# Mutating a minibinder against a mycobacterial methyltransferase

A surface that mixes greasy side chains with charged and polar ones poses a chemical problem. A binder must cover the hydrocarbon, yet every polar group it buries gives up water and needs a new partner. Here a 64-residue minibinder faced that problem on an S-adenosyl-L-methionine-dependent methyltransferase from Mycobacteriaceae. All structures and binding outcomes were computed, not measured.

Target sequence: MILAAGMDARAYRLSWPDGTTVYELDQPEVIAAKAAALEGEQALCTRVAVGVDLTGDWTAALRANGFDDRRPTAWLAEGLLQYLDEAAVGTVFERVDALSATGSVLLYDVVGKTLLAAQLLAAVRQSMARNGAPWLFGTDQPAELAERHGWSAVVTDVAVPGNEWGRWFAPAVPMDVPDVPRGYFVEATK

Starting binder: MREIIEEVFEIYLKEVGEDDEEAKEILKRFRKRGYFTREDTLKIAKNPLLGLYLYPFYFFLFFN

Predicted complex (target, then binder):
Amino acid sequence: MILAAGMDARAYRLSWPDGTTVYELDQPEVIAAKAAALEGEQALCTRVAVGVDLTGDWTAALRANGFDDRRPTAWLAEGLLQYLDEAAVGTVFERVDALSATGSVLLYDVVGKTLLAAQLLAAVRQSMARNGAPWLFGTDQPAELAERHGWSAVVTDVAVPGNEWGRWFAPAVPMDVPDVPRGYFVEATK
Amino acid sequence: MREIIEEVFEIYLKEVGEDDEEAKEILKRFRKRGYFTREDTLKIAKNPLLGLYLYPFYFFLFFN
């Protein structure tokens, strides 16, 4: 179910150069719902939606449709990883790495374990699960997901860009403070 | 997704926001429209506990 979310979500991470094609990783049902909701809308950049269904070989589908793994690729995974189990998260990163030439960029967000397990949000998480959207994954080593494949990574607390744009509910707490519920934006470069 | 957001909003109101009249008005408008206005997303963004409770939907609320 989509609330008519626009493509403007990417604007508060990083500006993409004009003419960039962005490969957006998302769950297949989310992609279908977004496509239906955005019919007739003008995109701000070229994008290709990639369904990360573990039962299908989406890497083969990309190659069959002209994906060139010799050219650097821009990847985007927003609001995705918390809904995948750990094995599925591993598969996404393995496949992105295999498809990515040197100079590729992967932008992703991931929830921290403290946020995933926050007792204050227990009723919220139960509500999410009852509605078919359980939060399955979080990590307090957000860069490691990419670094295990040799990528370099820059990690930012989601609160930092949120506050810069006046769209966040709390001051950013330094990331070396333990046990703070937070989300992370990661910019990874191959 | 609308029903999940309403349920989470109700959890906020029940657990910590019983006297939060602004949040009650935001929820009322959301129920009628099916979306948050830009003005209401800014109000949510400046409310520490409501913002935290609605974290699962932050791409819809704060980066839309």
């Amino acid at each position: 179910m989509i609330l008519a979310a626009g493509m403007d979500a990417r604007a508060y991470r990083l500006s993409w150069p004009d003419g960039t094609t962005v490969y957006e990783l998302d769950q297949p049902e989310v992609i279908a719902a977004k496509a239906a909701a955005l019919e007739g809308e003008q995109a701000l950049c070229t994008r290709v939606a990639v369904g990360v269904d573990l039962t299908g070989d989406w890497t083969a589908a990309l190659r069959a449709n002209g994906f060139d793994d010799r050219r650097p690729t821009a990847w985007l995974a927003e609001g995705l990883l918390q809904y995948l189990d750990e094995a599925a998260v591993g598969t996404v990163f393995e496949r992105v790495d295999a498809l990515s030439a040197t100079g590729s960029v992967l932008l992703y967000d991931v929830v921290g374990k403290t946020l995933l397990a926050a007792q204050l949000l227990a009723a919220v998480r139960q509500s999410m699960a009852r509605n078919g959207a359980p939060w399955l994954f979080g990590t307090d080593q957000p860069a490691e997901l990419a670094e295990r494949h040799g990528w370099s990574a820059v990690v930012t607390d989601v609160a930092v860009p949120g506050n810069e744009w006046g769209r966040w509910f709390a001051p950013a707490v330094p990331m070396d403070v333990p046990d703070v519920p937070r989300g992370y934006f990661v910019e990874a470069t191959k | 997704m609308r029903e999940i957001i309403e349920e989470v909003f109700e959890i906020y109101l029940k657990e910590v926001g019983e006297d939060d009249e602004e949040a009650k008005e935001i929820l009322k408008r959301f129920r009628k429209r099916g979306y948050f206005t830009r003005e209401d997303t800014l109000k949510i963004a400046k409310n520490p506990l409501l913002g935290l409770y609605l974290y699962p939907f932050y791409f819809f609320l704060f980066f839309n």

Each variant was made from the best design so far and compared with it. Mutations always refer to the binder.

## Variant 1: E7Y and Y58L

Binder Glu7, in helix 1, became tyrosine, and Tyr58, in a loop, became leucine. The starting design could not be placed reliably on the target, so neither had known partners. The variant showed a predicted loss of affinity. Its placement was also uncertain, leaving no contacts to explain the loss, and the start was kept.

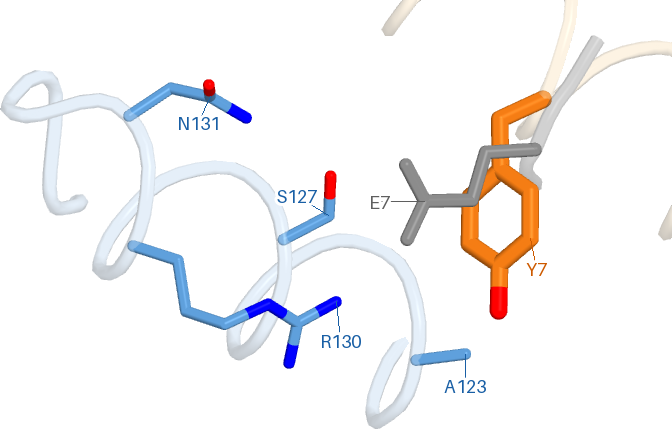
E7Y near target Ala123, Ser127, Arg130 and Asn131, with the old side chain gray, the new one orange and target residues blue. Only one of the repeated predictions is pictured each time, with dashes for its possible hydrogen bonds; some don't hold up in repeat predictions, and the text doesn't count them.

## Variant 2: A45I and F63V

Binder Ala45 in helix 3 and Phe63 in helix 5, both without established contacts, became β-branched residues. The pair impaired predicted binding and was dropped. No dependable complex emerged, although such residues generally suit helices less well.

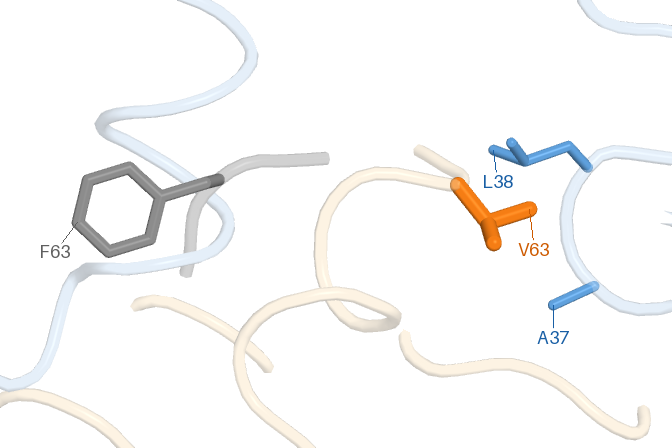
F63V near target Ala37 and Leu38, with the old binder laid onto the new pose.

## Variant 3: I4L and A45S

Binder Ile4 in helix 1 became leucine, and Ala45 became serine. Neither had a defined partner. Predicted affinity probably rose above that of the start, and this became the best design so far.

The binder now had a credible pose. Its Leu4 rested against target Met128 and Asn131, and its Ser45 against target Arg167. Leucine favors helices and could nestle beside methionine, while a small polar serine plausibly suited an arginine neighbor. The two contributions could not be separated.

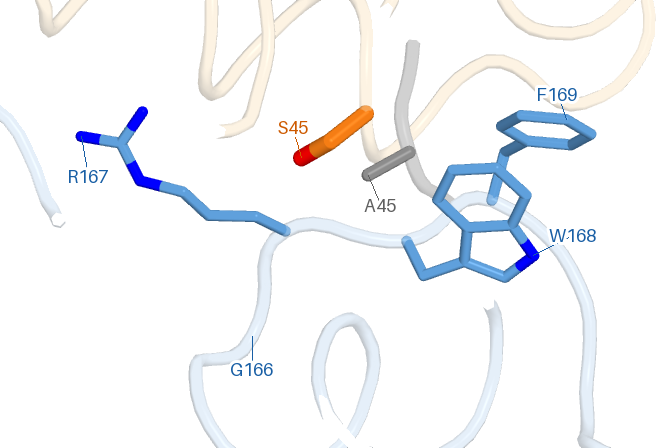
A45S beside target Gly166, Arg167, Trp168 and Phe169.

## Variant 4: F57I and F63W

Binder Phe57, in helix 4, lay against target Met128. Binder Phe63 contacted target Val158, Gly162, Trp165, Trp168 and Phe185. Their replacement by isoleucine and tryptophan seemed to strongly disfavor the modelled complex, and was discarded. The pose became unreliable. Aromatic rings pair well with methionine, so losing the ring at 57 may have mattered, but this variant alone could not assign blame.

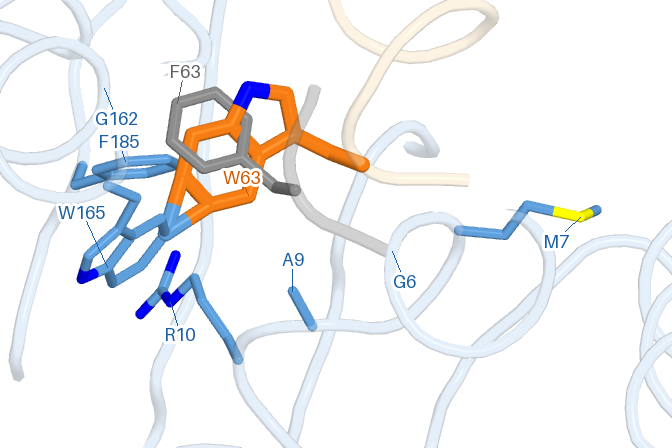
F63W near target Met7, Gly162, Trp165 and Phe185.

## Variant 5: L52A and P56A

Both helix 4 residues became alanine. Binder Leu52 had touched target Leu121 and Phe169, and binder Pro56 had touched target Val124, Met128 and Trp135. Predicted binding went down sharply, and the pair was rejected. No firm placement survived, probably because methyl groups covered too little of this hydrophobic surface. Removing proline may also have changed the backbone's shape.

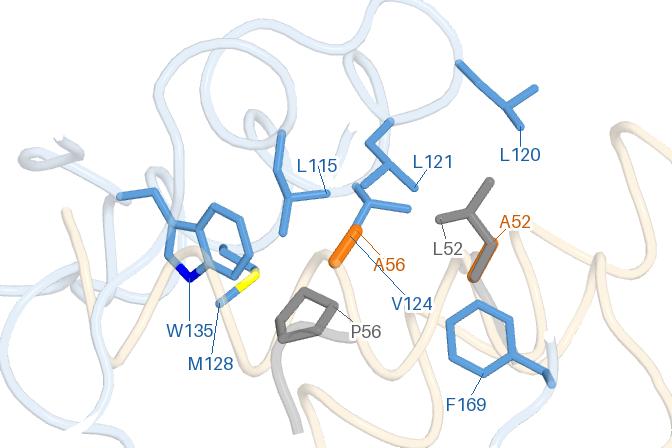
L52A and P56A laid onto the earlier pose, among target Leu121, Val124, Met128, Trp135 and Phe169.

## Variant 6: E7D and E15D

Each helix 1 glutamate was shortened by a methylene. Binder Glu7 had hydrogen-bonded to target Ser127 and Asn131 and formed a salt bridge with target Arg130, while binder Glu15 only grazed target Leu120 and Ala123. Against the best design so far, the variant lost predicted affinity and was set aside. Its pose was uncertain. Aspartate kept the charge, but perhaps lacked the reach at position 7, and it is a poorer helix former.

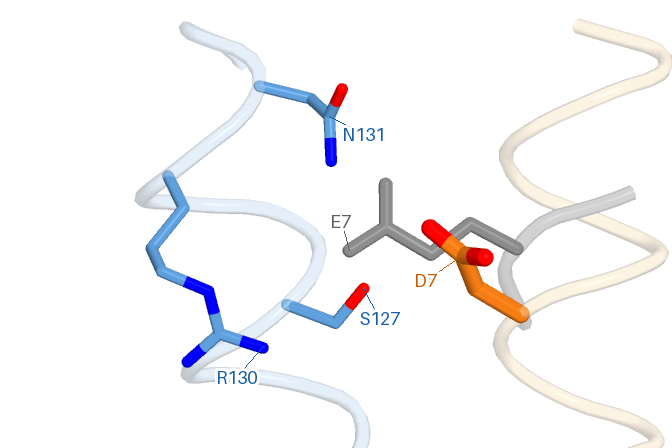
E7D beside target Ser127, Arg130 and Asn131.

## Variant 7: M1F and L42D

Binder Met1, with no consistent target contact, became phenylalanine. Binder Leu42 in helix 3, which brushed target Gly166, became aspartate. The mutations weakened predicted binding and were not retained. The binder no longer docked convincingly, which such marginal contacts did not explain.

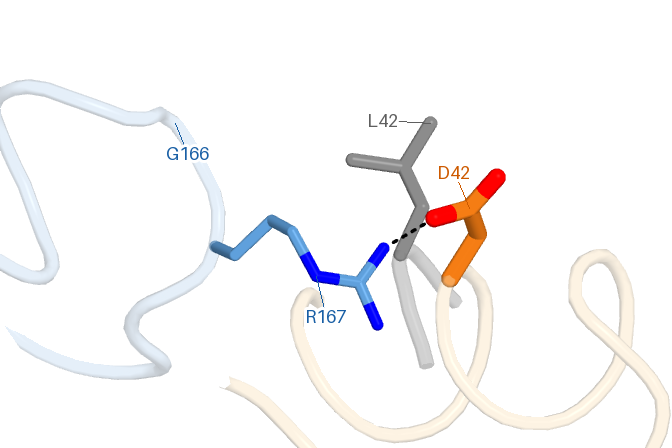
L42D near target Gly166 and Arg167.

## Variant 8: E15K and F59Y

The charge of peripheral binder Glu15 was reversed. Binder Phe59, in helix 5 against target Glu78, Asp109 and Phe185, gained a hydroxyl. Computed affinity probably sank below the best design so far, which was kept. No trustworthy pose remained. The enlarged ring may have fitted poorly beside the target's acids, but the lysine could equally have been responsible.

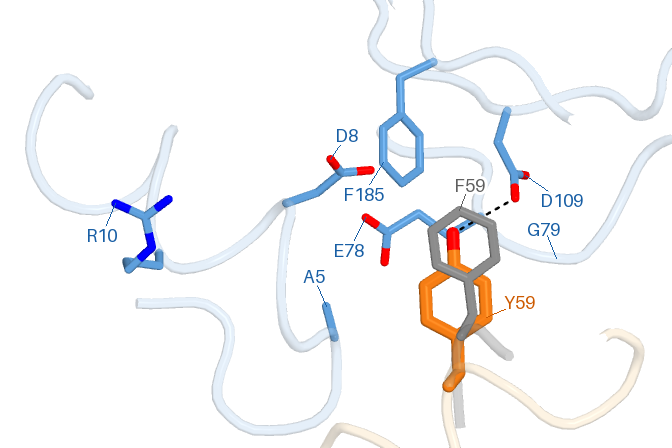
F59Y near target Glu78, Gly79, Asp109 and Phe185.

## Variant 9: T41Q and L52D

Binder Thr41, in helix 3 at the edge of target Arg167, became glutamine. Binder Leu52, against target Leu121 and Phe169, became aspartate. The pair appeared to disfavor the predicted complex heavily and was abandoned. The model could not settle on a placement. A carboxylate at 52 would probably have shed water without finding a partner among those hydrocarbons.

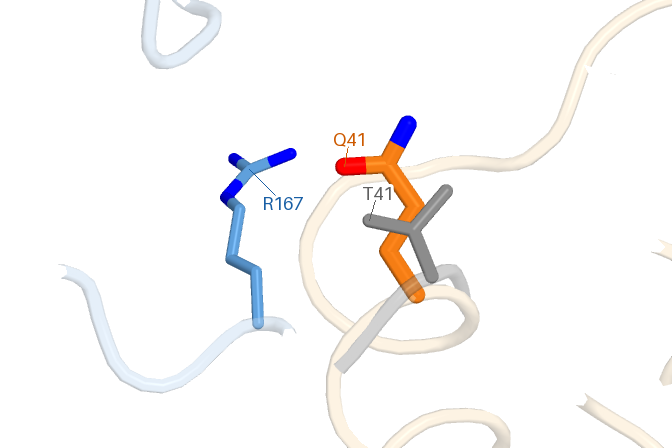
T41Q laid onto the earlier pose, beside target Arg167.

## Variant 10: Y53F and F63L

Binder Tyr53, in helix 4 against target Leu120 and Val124, lost its hydroxyl. Binder Phe63, in the patch around target Trp165 and Trp168, became leucine. Predicted binding stayed about level, so the best design so far stood.

Binder Phe53 kept both partners and added target Leu121, suggesting that the hydroxyl was dispensable. Binder Leu63 touched target Met7 instead of the aromatic patch. Binder Tyr55 lost its contact with target Phe169 and its hydrogen bond to the backbone of target Gly183. Gains and losses may have cancelled.

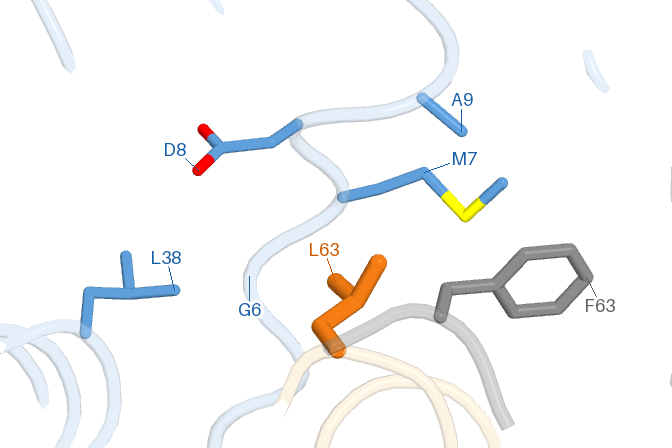
F63L near target Met7, Ala9 and Leu38, with the old binder laid onto the new pose.

## Variant 11: E15D and L52R

Binder Glu15, skimming target Leu120 and Ala123, became aspartate. Binder Leu52, on target Leu121 and Phe169, became arginine. The variant showed a large loss of predicted affinity and was discarded. It had no reliable pose. Together with the alanine and aspartate variants, this suggested that position 52 needed uncharged bulk, though each had carried a second mutation.

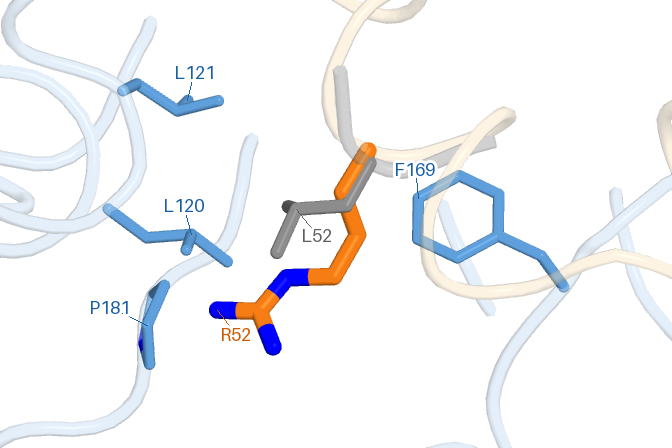
L52R laid onto the earlier pose, near target Leu120, Leu121 and Phe169.

## Variant 12: M1I and E15Q

Binder Met1, lacking a steady partner, became isoleucine, and lightly engaged binder Glu15 became its neutral amide. This severely impaired modelled binding and was not carried forward. The placement became uncertain, and the old contacts offered no explanation for so large an effect.

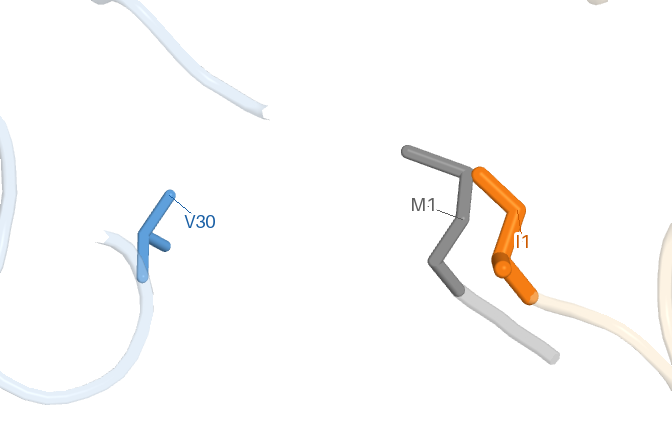
M1I near target Val30.

## Variant 13: P48I and Y53E

In helix 4, binder Pro48, which grazed target Phe169, became isoleucine. Binder Tyr53, on target Leu120 and Val124, became glutamate. Predicted affinity probably fell far below the best design so far, and the pair was dropped. No convincing complex formed. Since phenylalanine had been tolerated at 53, trading a ring for a charge against aliphatic side chains was a likely cause, though the proline may have counted too.

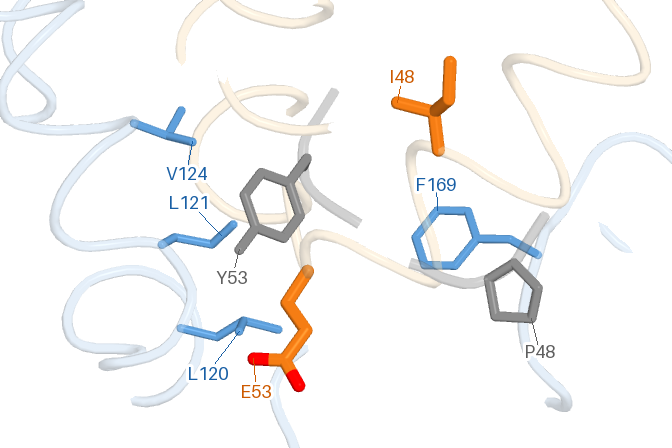
Y53E and P48I laid onto the earlier pose, near target Leu120, Leu121, Val124 and Phe169.

## Variant 14: L52M and F63W

Binder Leu52, against target Leu121 and Phe169, became methionine. Binder Phe63, in the target's tryptophan-rich patch, became tryptophan. The pair seemed to leave predicted complex formation essentially unaffected and was not adopted.

Binder Met52 held both partners and reached target Leu120, as might be expected of a flexible hydrophobe. Binder Trp63 lay against target Met7 instead of the patch. Because F63W was tolerated here, F57I became the likelier culprit in variant 4.

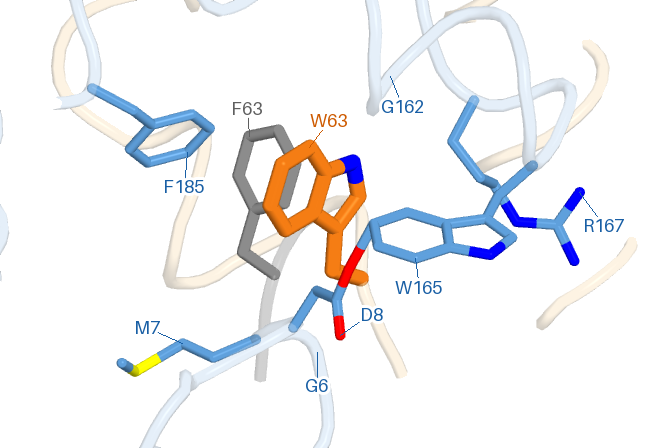
F63W near target Met7, Gly162, Trp165 and Phe185.

## Variant 15: F59P and F60S

Adjacent helix 5 phenylalanines became proline and serine. Binder Phe59 had lain on target Glu78, Asp109 and Phe185, while binder Phe60 had no consistent partner. Predicted binding went up greatly, and this became the best design so far.

The pose shifted. Binder Pro59 sat against target Gly79, and binder Ser60 hydrogen-bonded to target Glu78. Binder Phe63 now occupied the spot that Phe59 had held. Binder Met1 gained target Ala33, and binder Tyr35 gained target Ala37 and Glu39. Some contacts went, including the hydrogen bond from binder Tyr55 to target Gly183 and the packing of binder Pro56 against target Met128.

The smaller residues plausibly let the binder settle against this target loop while offering its carboxylate a donor. Neither mutation was tested alone.

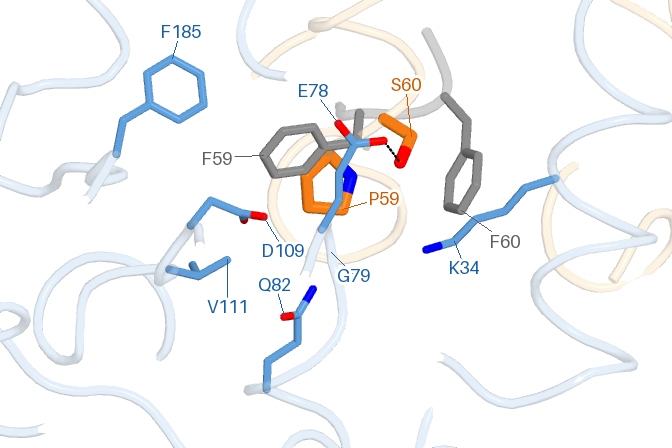
F59P and F60S near target Glu78, Gly79, Gln82, Asp109 and Phe185.

## Variant 16: E7S and P56K

Binder Glu7, bonded to target Ser127, Arg130 and Asn131, became serine. Binder Pro56 became lysine; it had rested on target Leu115 and Trp135, with a backbone hydrogen bond to target Gln82. The variant suffered a steep loss of predicted affinity and was rejected. Its pose was unreliable. Serine could not form the salt bridge, and lysine brought charge to a greasy spot, so either might have been responsible.

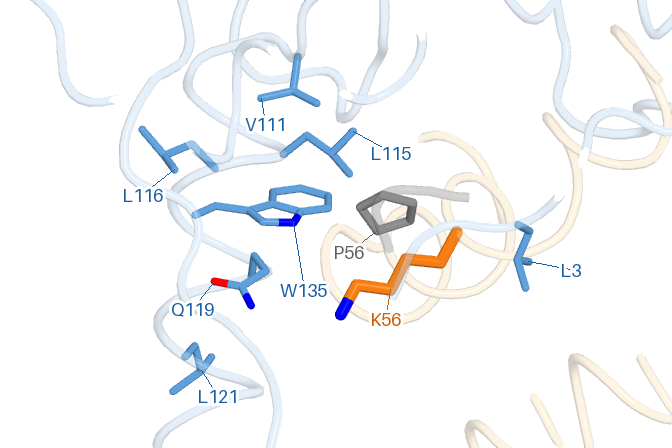
P56K near target Val111, Leu115, Leu116 and Trp135.

## Variant 17: R38M and P48D

Binder Arg38 in helix 3, lightly touching target Glu39 and Arg167, became methionine. Binder Pro48, at the fringe of target Phe169, became aspartate. These changes greatly impaired predicted binding and were discarded. The binder could not be placed with confidence, which those faint contacts did not explain. Both replacements of Pro48 had accompanied large losses, hinting at a role in shaping helix 4.

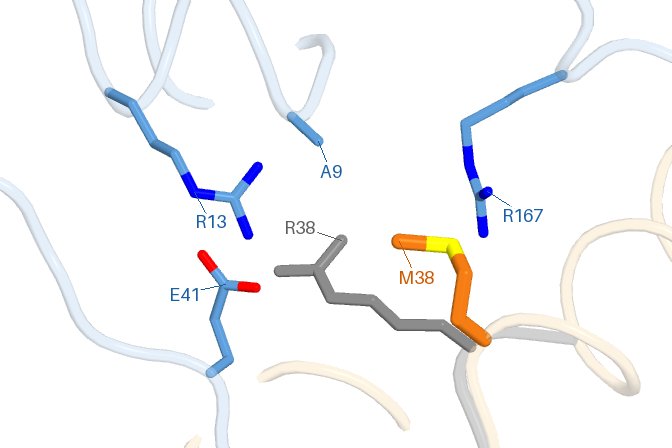
R38M laid onto the earlier pose, near target Ala9, Arg13, Glu41 and Arg167.

## Variant 18: E7D and N64V

Binder Glu7, engaged with target Ser127, Arg130 and Asn131, became aspartate. The binder's terminal Asn64, which brushed target Leu38, Glu41 and Arg167, became valine. Predicted affinity probably dropped far below the best design so far, which was kept.

A pose persisted, but binder Asp7 only grazed target Ser127 and Asn131, without the hydrogen bonds or salt bridge. Binder Val64 skimmed target Asp8, Ala9 and Arg167. Binder Pro59 gained target Gln82, while binder Met1 and Tyr35 lost their recently acquired contacts. Aspartate appeared too short for the polar cluster, although the valine may have shared the blame.

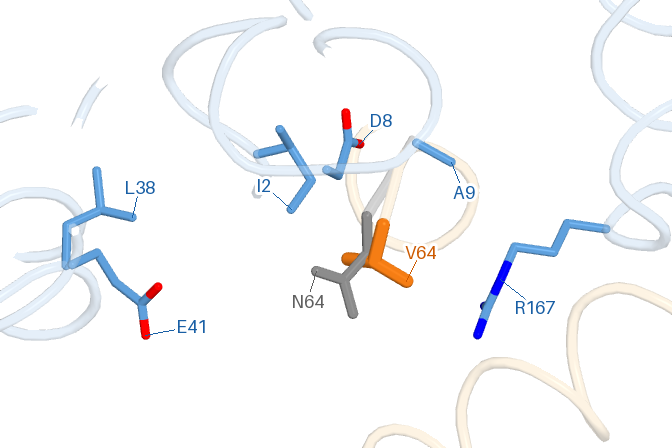
N64V near target Asp8, Ala9, Leu38, Glu41 and Arg167.

## What the target wants from a binder

The best design overall was variant 15, carrying I4L, A45S, F59P and F60S. It had a confidently modelled interface and far better predicted binding than the start.

Final binder: MRELIEEVFEIYLKEVGEDDEEAKEILKRFRKRGYFTREDTLKISKNPLLGLYLYPFYPSLFFN

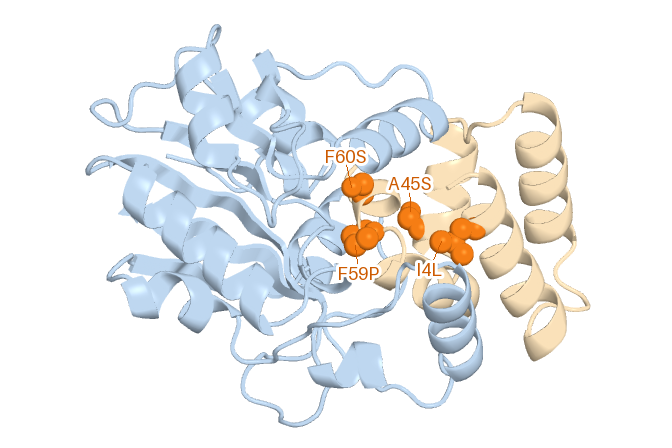
The whole final complex, with the target pale blue, the binder pale orange and side chains that differ from the start as orange spheres.

Mutations always came in pairs, so preferences at single positions remained inferences. The predictions favored a hydrophobic center on binder helix 4: leucine or methionine at 52 against target Leu121 and Phe169, an aromatic ring at 53 over target Leu120 and Val124, proline at 56 against target Leu115 and Trp135, and phenylalanine at 57 on target Met128. Binder Tyr55 and Phe62, never mutated, covered target Trp168 and Phe169.

Around that center, they favored a full-length glutamate at binder position 7 for target Ser127, Arg130 and Asn131, with Leu4 beside target Met128. Small polar residues at binder positions 41 and 45 met target Arg167. Compact binder Pro59 and Ser60 suited target Gly79 and Glu78. Binder position 63 tolerated leucine or tryptophan, though only the earlier pose was tested.

The predictions argued against charges at binder positions 52, 53 and 56, against trimming the center to alanine, and against shortening Glu7. They also advised caution with binder Met1, Glu15 and Pro48: their contacts were sparse, yet every variant that altered them was predicted to bind less well.